# Tuning a nanobody against an Emticicia LytTR-type protein

The target is an HTH LytTR-type domain-containing protein from Emticicia.

Target sequence: MKQPKIIQKIPREKKIILMESDNNYTIIHLSDGKKLLSGYNLKFYEDRTDNQSFMRLNRSEMINKTFVKLINLDEFSLTLNNGRRVHISRRRMKAFQAWI

Starting nanobody, numbered sequentially along the chain: QVQLQESGGGLVQAGGSLRLSCAASGNISNVVFSGWYRQAPGKERELVAGIELSGKTDYADSVKGRFTISRDNAKNTVYLQMNSLKPEDTAVYYCAVGNSLDYRDPSYVNYWGQGTQVTVSS

Predicted complex (target, then binder):
């Protein structure tokens, strides 16, 4: 699976926490707190990422399972290790439960 | 609140088997992992086996191949089948549930059972 060079250049010790849509761009959040801006949209990355590690939870956010800290199924939300709260869309809830 | 009811502990000879059960009741809608931990005298509580909502399992190295965790979702019950028991398996076994995937660290457990004694004689 080939990734854009912006992804390939991420040092091995840094991990992607989540990818976030910004209009037609993707903001890639790294484990050290830094962000990368990619010219490819979130759909592009969704099609090229490992479904075991990454899942799109709503229109704008795709998260890495490794960084999930707390899960609040009653509130359709989870919290990542960086403190970010992410909404789980209602139509994706069944797939999310099977994936986590 | 979640209540956990453990059963199945006891005294067994080395090489024997036991099956632990943990029935959960109350508001379990946020439970994403269930597991068994154990604590021997003078030792820290450690994960023995965990099962995630997806069905993914996690085992301590010392019990792999001998212990099996399983879940009956209809009964909200988690089981630990313990085969080929050894004296070093002697401990109080605790059922646990929570809403974090960092459950190898016991501080992320939300609810604990009261514990059941497992004693393995040589």
């Amino acid at each position: 699976m080939k990734q854009p060079k912006i992804i390939q250049k991420i040092p091995r010790e840094k991990k992607i926490i989540l990818m976030e849509s910004d209009n037609n761009y993707t903001i890639i959040h790294l484990s050290d707190g830094k962000k990368l801006l990619s010219g490819y949209n979130l759909k592009f990355y969704e099609d090229r990422t490992d479904n075991q590690s990454f899942m799109r939870l709503n229109r704008s956010e795709m998260i890495n399972k490794t960084f999930v800290k707390l899960i609040n199924l009653d509130e359709f939300s989870l919290t990542l290790n960086n403190g970010r709260r992410v909404h789980i869309s209602r139509r994706r809830m069944k797939a999310f439960q099977a994936w986590i | 609140q979640v209540q956990l009811q453990e059963s199945g502990g006891g005294l067994v000879q080395a090489g024997g088997s036991l099956r632990l059960s943990c029935a959960a009741s109350g508001n379990i809608s946020n439970v994403v992992f269930s597991g068994w931990y154990r604590q021997a005298p003078g030792k820290e509580r450690e994960l023995v086996a965990g099962i995630e909502l997806s069905g993914k399992t996690d085992y301590a190295d010392s019990v792999k191949g001998r212990f099996t965790i399983s879940r009956d979702n209809a009964k909200n019950t988690v089981y630990l089948q313990m085969n080929s028991l050894k004296p070093e398996d002697t401990a109080v076994y605790y059922c646990a549930v929570g809403n974090s995937l960092d459950y190898r660290d016991p501080s992320y457990v939300n609810y604990w059972g009261q514990g059941t004694q497992v004693t393995v004689s040589s």

Every structure and effect on binding here is a computer model's informed guess, and none has been measured.

## CDR3 and CDR2

Q: What happens when the nanobody's CDR3 takes the mutation Asn99 to Ile?

A: Predicted affinity falls, and the starting sequence remains the working design. Asn99 hydrogen-bonds to target Asn72 and to the backbone of target Ile71, both in a strand. With Ile, the nanobody cannot be placed reliably, perhaps because this strand needs a polar partner.

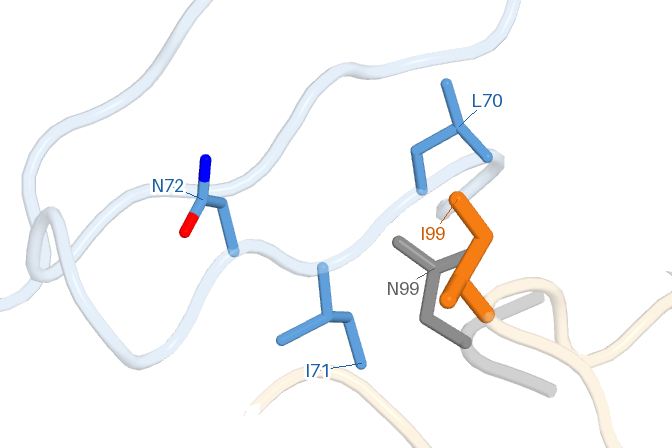
Asn99 to Ile, with the old side chain in gray, the new one in orange, and target Leu70, Ile71 and Asn72 in blue. Throughout, dashed lines are the polar contacts of just the one model drawn; the description keeps to bonds found in a majority of the models.

Q: How does Glu52 to Arg, in CDR2, fare?

A: It scores above the start and becomes the working design. Glu52 only grazes the target, whereas Arg hydrogen-bonds to the backbone of Ile100, the target's last residue. That bond seems to outweigh the cost of a positive charge near target Lys65.

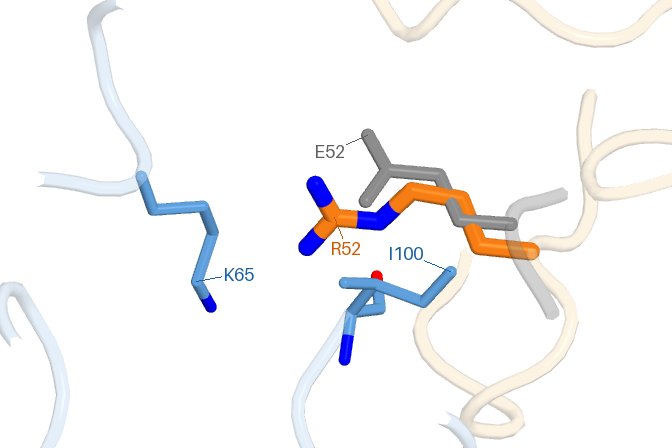
Glu52 to Arg, with target Lys65 and Ile100.

Q: What does Tyr108 to Phe do in CDR3?

A: It is predicted to be harmless but no improvement, so Tyr stays. Both rings rest against target Lys69. Phe lacks the hydroxyl and loses a hydrogen bond to that lysine, which apparently matters little.

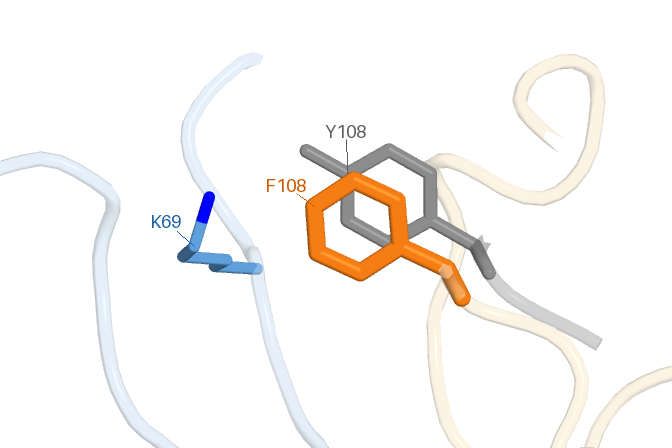
Tyr108 to Phe, beside target Lys69.

Q: And Leu53 to Gln, in CDR2?

A: The design scores about level, and Leu stays. Leu53 lies against target Gln97, while Gln leans on target Ile100. Neighboring contacts shift too: binder Arg52 gains a hydrogen bond to the backbone of target Trp99, and binder Leu101 trades target Val68 for Trp99. The gains and losses may cancel.

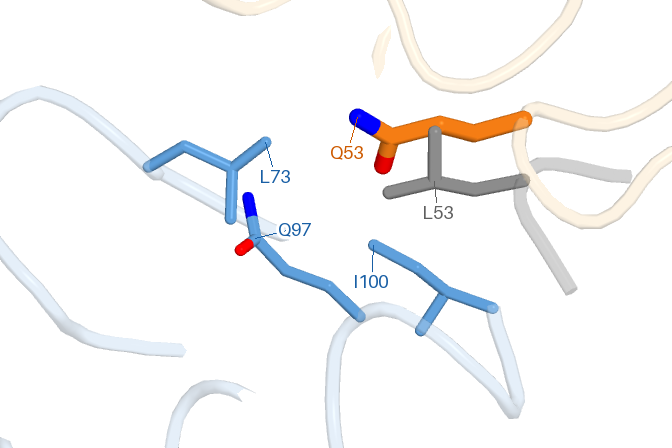
Leu53 to Gln, with target Leu73, Gln97 and Ile100.

Q: What comes of Leu101 to Ala, in CDR3?

A: The mutation is expected to hurt and is dropped. Leu101 nestles against the target's hydrophobic Val68 and Ile71. Ala gives up both for a backbone hydrogen bond with target Lys69, probably too little to replace the nonpolar contact.

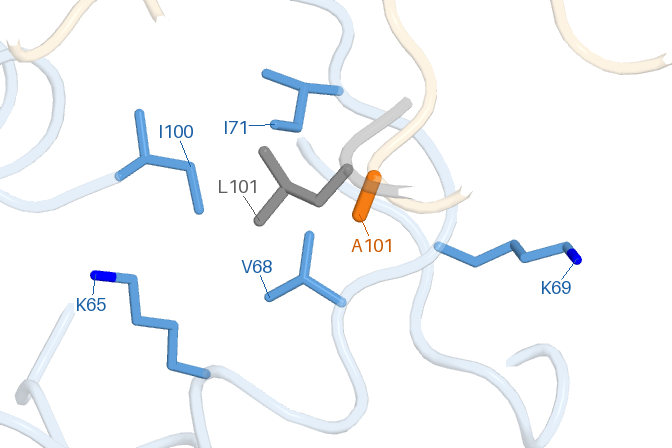
Leu101 to Ala, near target Val68, Lys69 and Ile71.

## CDR1 and the other loops

Q: How does the design respond to Ser29 to Val, in CDR1?

A: Predicted affinity rises, and Val29 joins Arg52 in the working design. Ser29 hydrogen-bonds to Asp74 in a target helix. Val packs against that residue instead, and binder Asn99 gains contact with target Ile71. A snug fit may be worth more here than a bond that water could also supply.

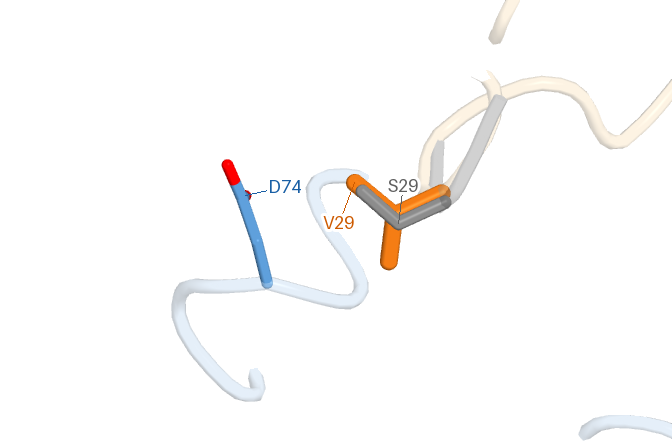
Ser29 to Val, beside target Asp74.

Q: What about Ser54 to Lys, in CDR2?

A: This design is inferior by the score, so Ser stays. Ser54 touches target Ile100 and hydrogen-bonds to its backbone, while the longer Lys lies against target Gln97 and Ala98. Binder Lys56 picks up bonds to the target backbone, but these apparently do not compensate.

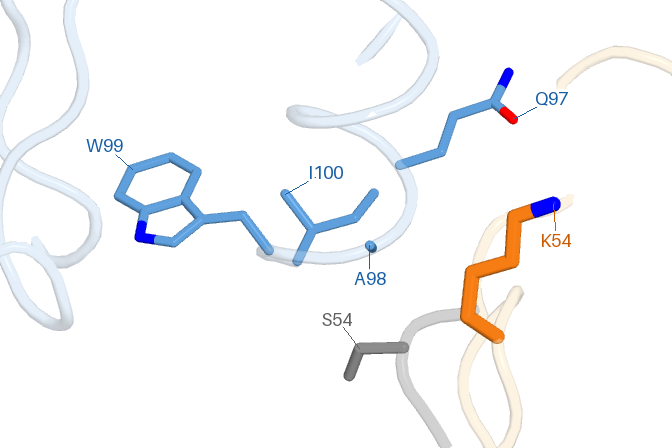
Ser54 to Lys, with target Gln97, Ala98, Trp99 and Ile100.

Q: What if Asn30 to Gln in CDR1 comes together with Ser100 to Met in CDR3?

A: The pair scores far below the working design, and neither is kept. Asn30 hydrogen-bonds to target Asp74 and to the backbone of target Leu73 and Asp74, while binder Ser100 bonds to the backbone of target Lys69. The mutant has no dependable modelled placement. Longer side chains may disrupt these bonds, but the blame cannot be divided.

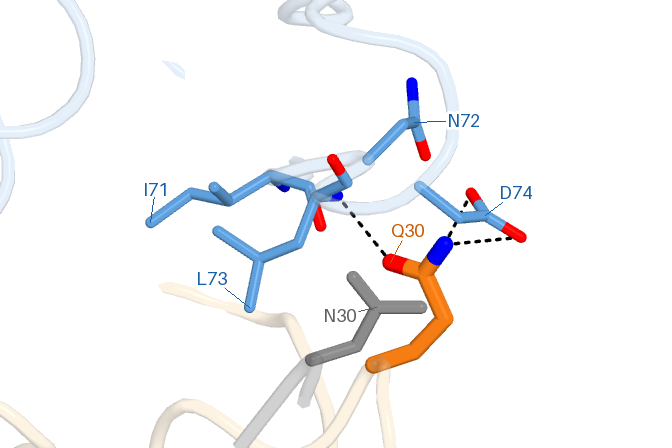
Asn30 to Gln, with target Ile71, Asn72, Leu73 and Asp74.

Q: How do Arg52 to Lys in CDR2 and Leu101 to Ile in CDR3 do as a pair?

A: Predicted affinity falls sharply, and both are discarded. Lys loses Arg's hydrogen bond to the backbone of target Ile100. Binder Ile101 still meets target Val68 but leaves target Ile71 for Ile100. Both swaps look conservative, yet either or both could be responsible.

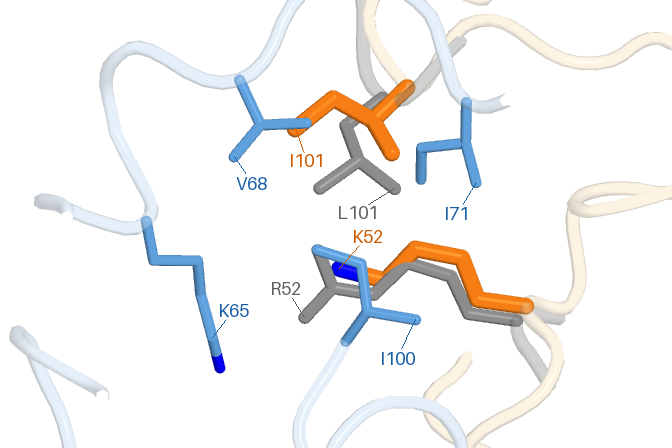
Leu101 to Ile and Arg52 to Lys, with target Lys65, Val68, Ile71 and Ile100.

Q: What is the effect of Asn99 to Phe, in CDR3?

A: It is predicted to be very harmful, so Asn remains. Asn99 both touches target Ile71 and hydrogen-bonds to its backbone, whereas Phe leaves the modelled complex uncertain. Like the Ile tried here earlier, Phe has no side-chain amide, which suggests that this polar group matters.

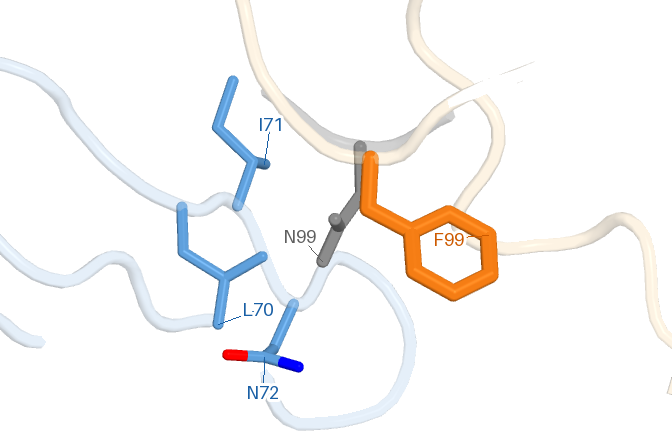
Asn99 to Phe, with target Leu70, Ile71 and Asn72.

Q: Where does Ser54 to Asn, in CDR2, land?

A: It scores below the working design and is set aside. Asn preserves Ser's contacts with target Ile100 and adds one with target Ala98, but binder Arg52 loses its hydrogen bond to the target backbone. Taken with the Lys design, this hints that position 54 suits a small residue.

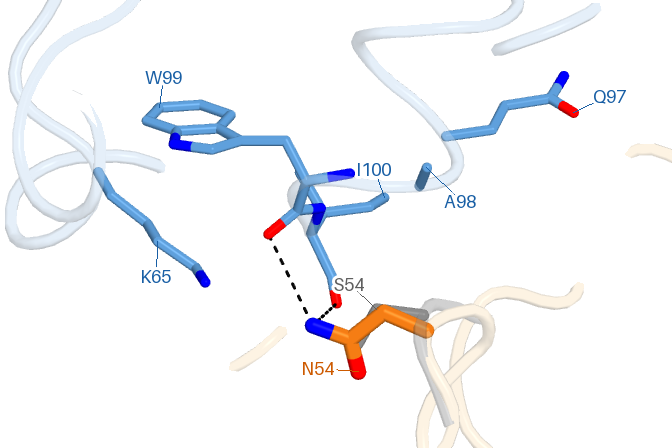
Ser54 to Asn, near target Ala98, Trp99 and Ile100.

## The target surface from Thr66 to Ile100

Q: What follows from Arg52 to Thr in CDR2, combined with Asp102 to Trp in CDR3?

A: The design is superior by the score, and both mutations enter the working design. Thr keeps the hydrogen bond to the backbone of target Ile100 without putting a positive charge beside target Lys65. Asp102 hardly reaches the target, whereas Trp lies against target Phe67, Val68, Lys69 and Asn81 and hydrogen-bonds to the backbone of target Thr66 and Val68. Both changes look plausible as causes, and this design alone cannot separate them.

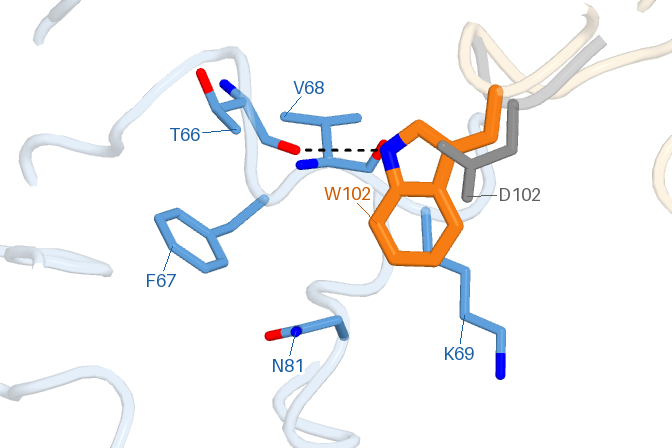
Asp102 to Trp, with target Thr66, Phe67, Val68, Lys69 and Asn81.

Q: How does Val29 to Arg, in CDR1, compare?

A: It is expected to hurt, and Val stays. Arg touches target Asp74, as Val does, and even adds a salt bridge to it. The contacts do not explain the loss.

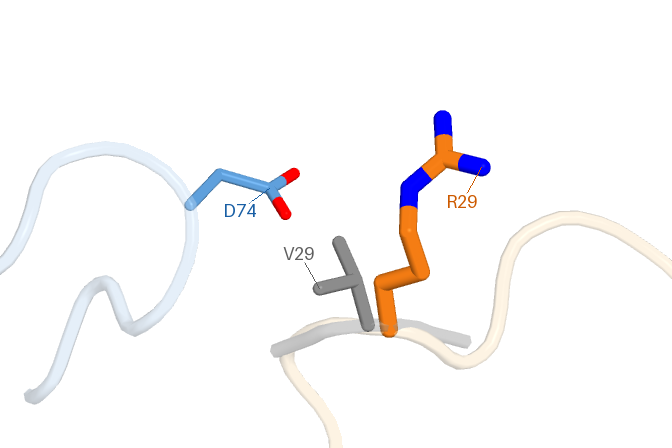
Val29 to Arg, beside target Asp74.

Q: Next door in CDR1, what does Asn30 to His do?

A: Predicted affinity falls steeply, so Asn is retained. His only brushes target Ile71 and Asp74, giving up Asn's contact with target Asn72 and its hydrogen bonds to target Leu73 and Asp74. The ring is polar, but probably cannot reproduce the small amide's geometry.

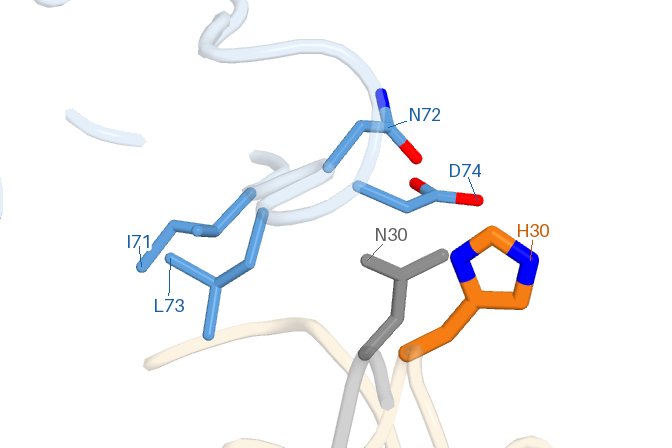
Asn30 to His, with target Ile71, Asn72, Leu73 and Asp74.

Q: What happens with Trp102 to Gly, in CDR3?

A: The design scores below the working design, which keeps Trp. Gly makes no lasting contact, so the packing and hydrogen bonds around target Val68 disappear. Because binder Thr52 is unchanged, this supports a contribution from Trp itself.

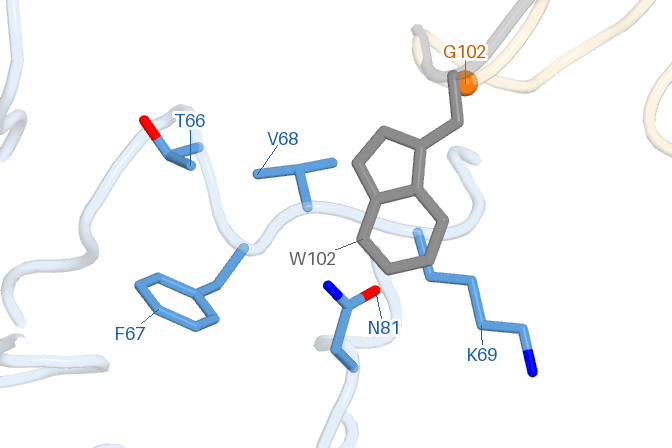
Trp102 to Gly, with target Thr66, Phe67, Val68, Lys69 and Asn81.

Q: And Trp102 to Pro?

A: It is far inferior by the score and is not carried forward. Pro merely skims target Val68 and Lys69, and binder Ser100 loses its hydrogen bond to the backbone of that lysine. Beyond removing Trp's contacts, the rigid proline may distort the loop.

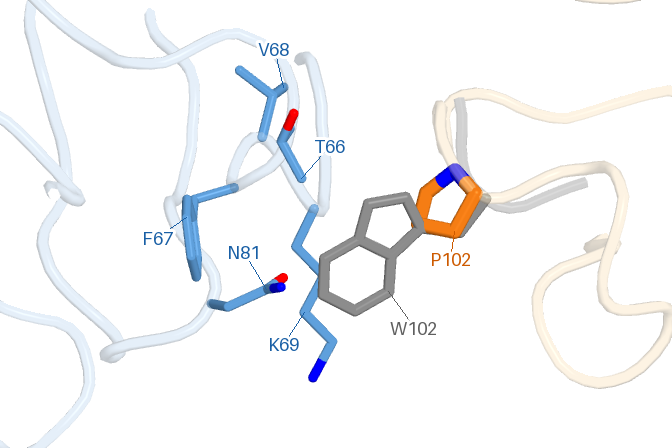
Trp102 to Pro, with target Thr66, Phe67, Val68, Lys69 and Asn81.

## The whole interface

The best design carries Ser29 to Val, Glu52 to Thr and Asp102 to Trp. It scores far above the start, and its interface is predicted with confidence.

Final sequence: QVQLQESGGGLVQAGGSLRLSCAASGNIVNVVFSGWYRQAPGKERELVAGITLSGKTDYADSVKGRFTISRDNAKNTVYLQMNSLKPEDTAVYYCAVGNSLWYRDPSYVNYWGQGTQVTVSS

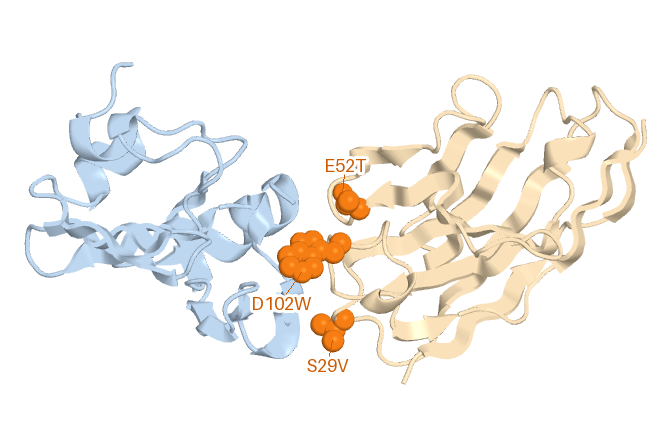
The final complex, with the target in pale blue, the binder in pale orange, and side chains that differ from the start as orange spheres.

The predictions favor a binder that hydrogen-bonds to this target's backbone and surrounds those bonds with nonpolar contact. Two short amides appear central: binder Asn30 at target Leu73 and Asp74, and binder Asn99 at target Ile71. In CDR2, the favored residues bond to the backbone of target Ile100, with Thr or Arg at position 52 and a small Ser at 54.

For packing, the predictions prefer a compact Val at binder position 29, a hydrophobic Leu at 101 against target Ile71, and a broad Trp at 102 across target Phe67 to Lys69. Binder positions 53 and 108 look more forgiving, accepting Gln and Phe respectively.

They argue against hydrophobic replacements for binder Asn99, His at 30, larger residues at 54, Ala at 101, and Gly or especially Pro at 102. They also disfavor Arg at 29, even though it forms a modelled salt bridge with the target.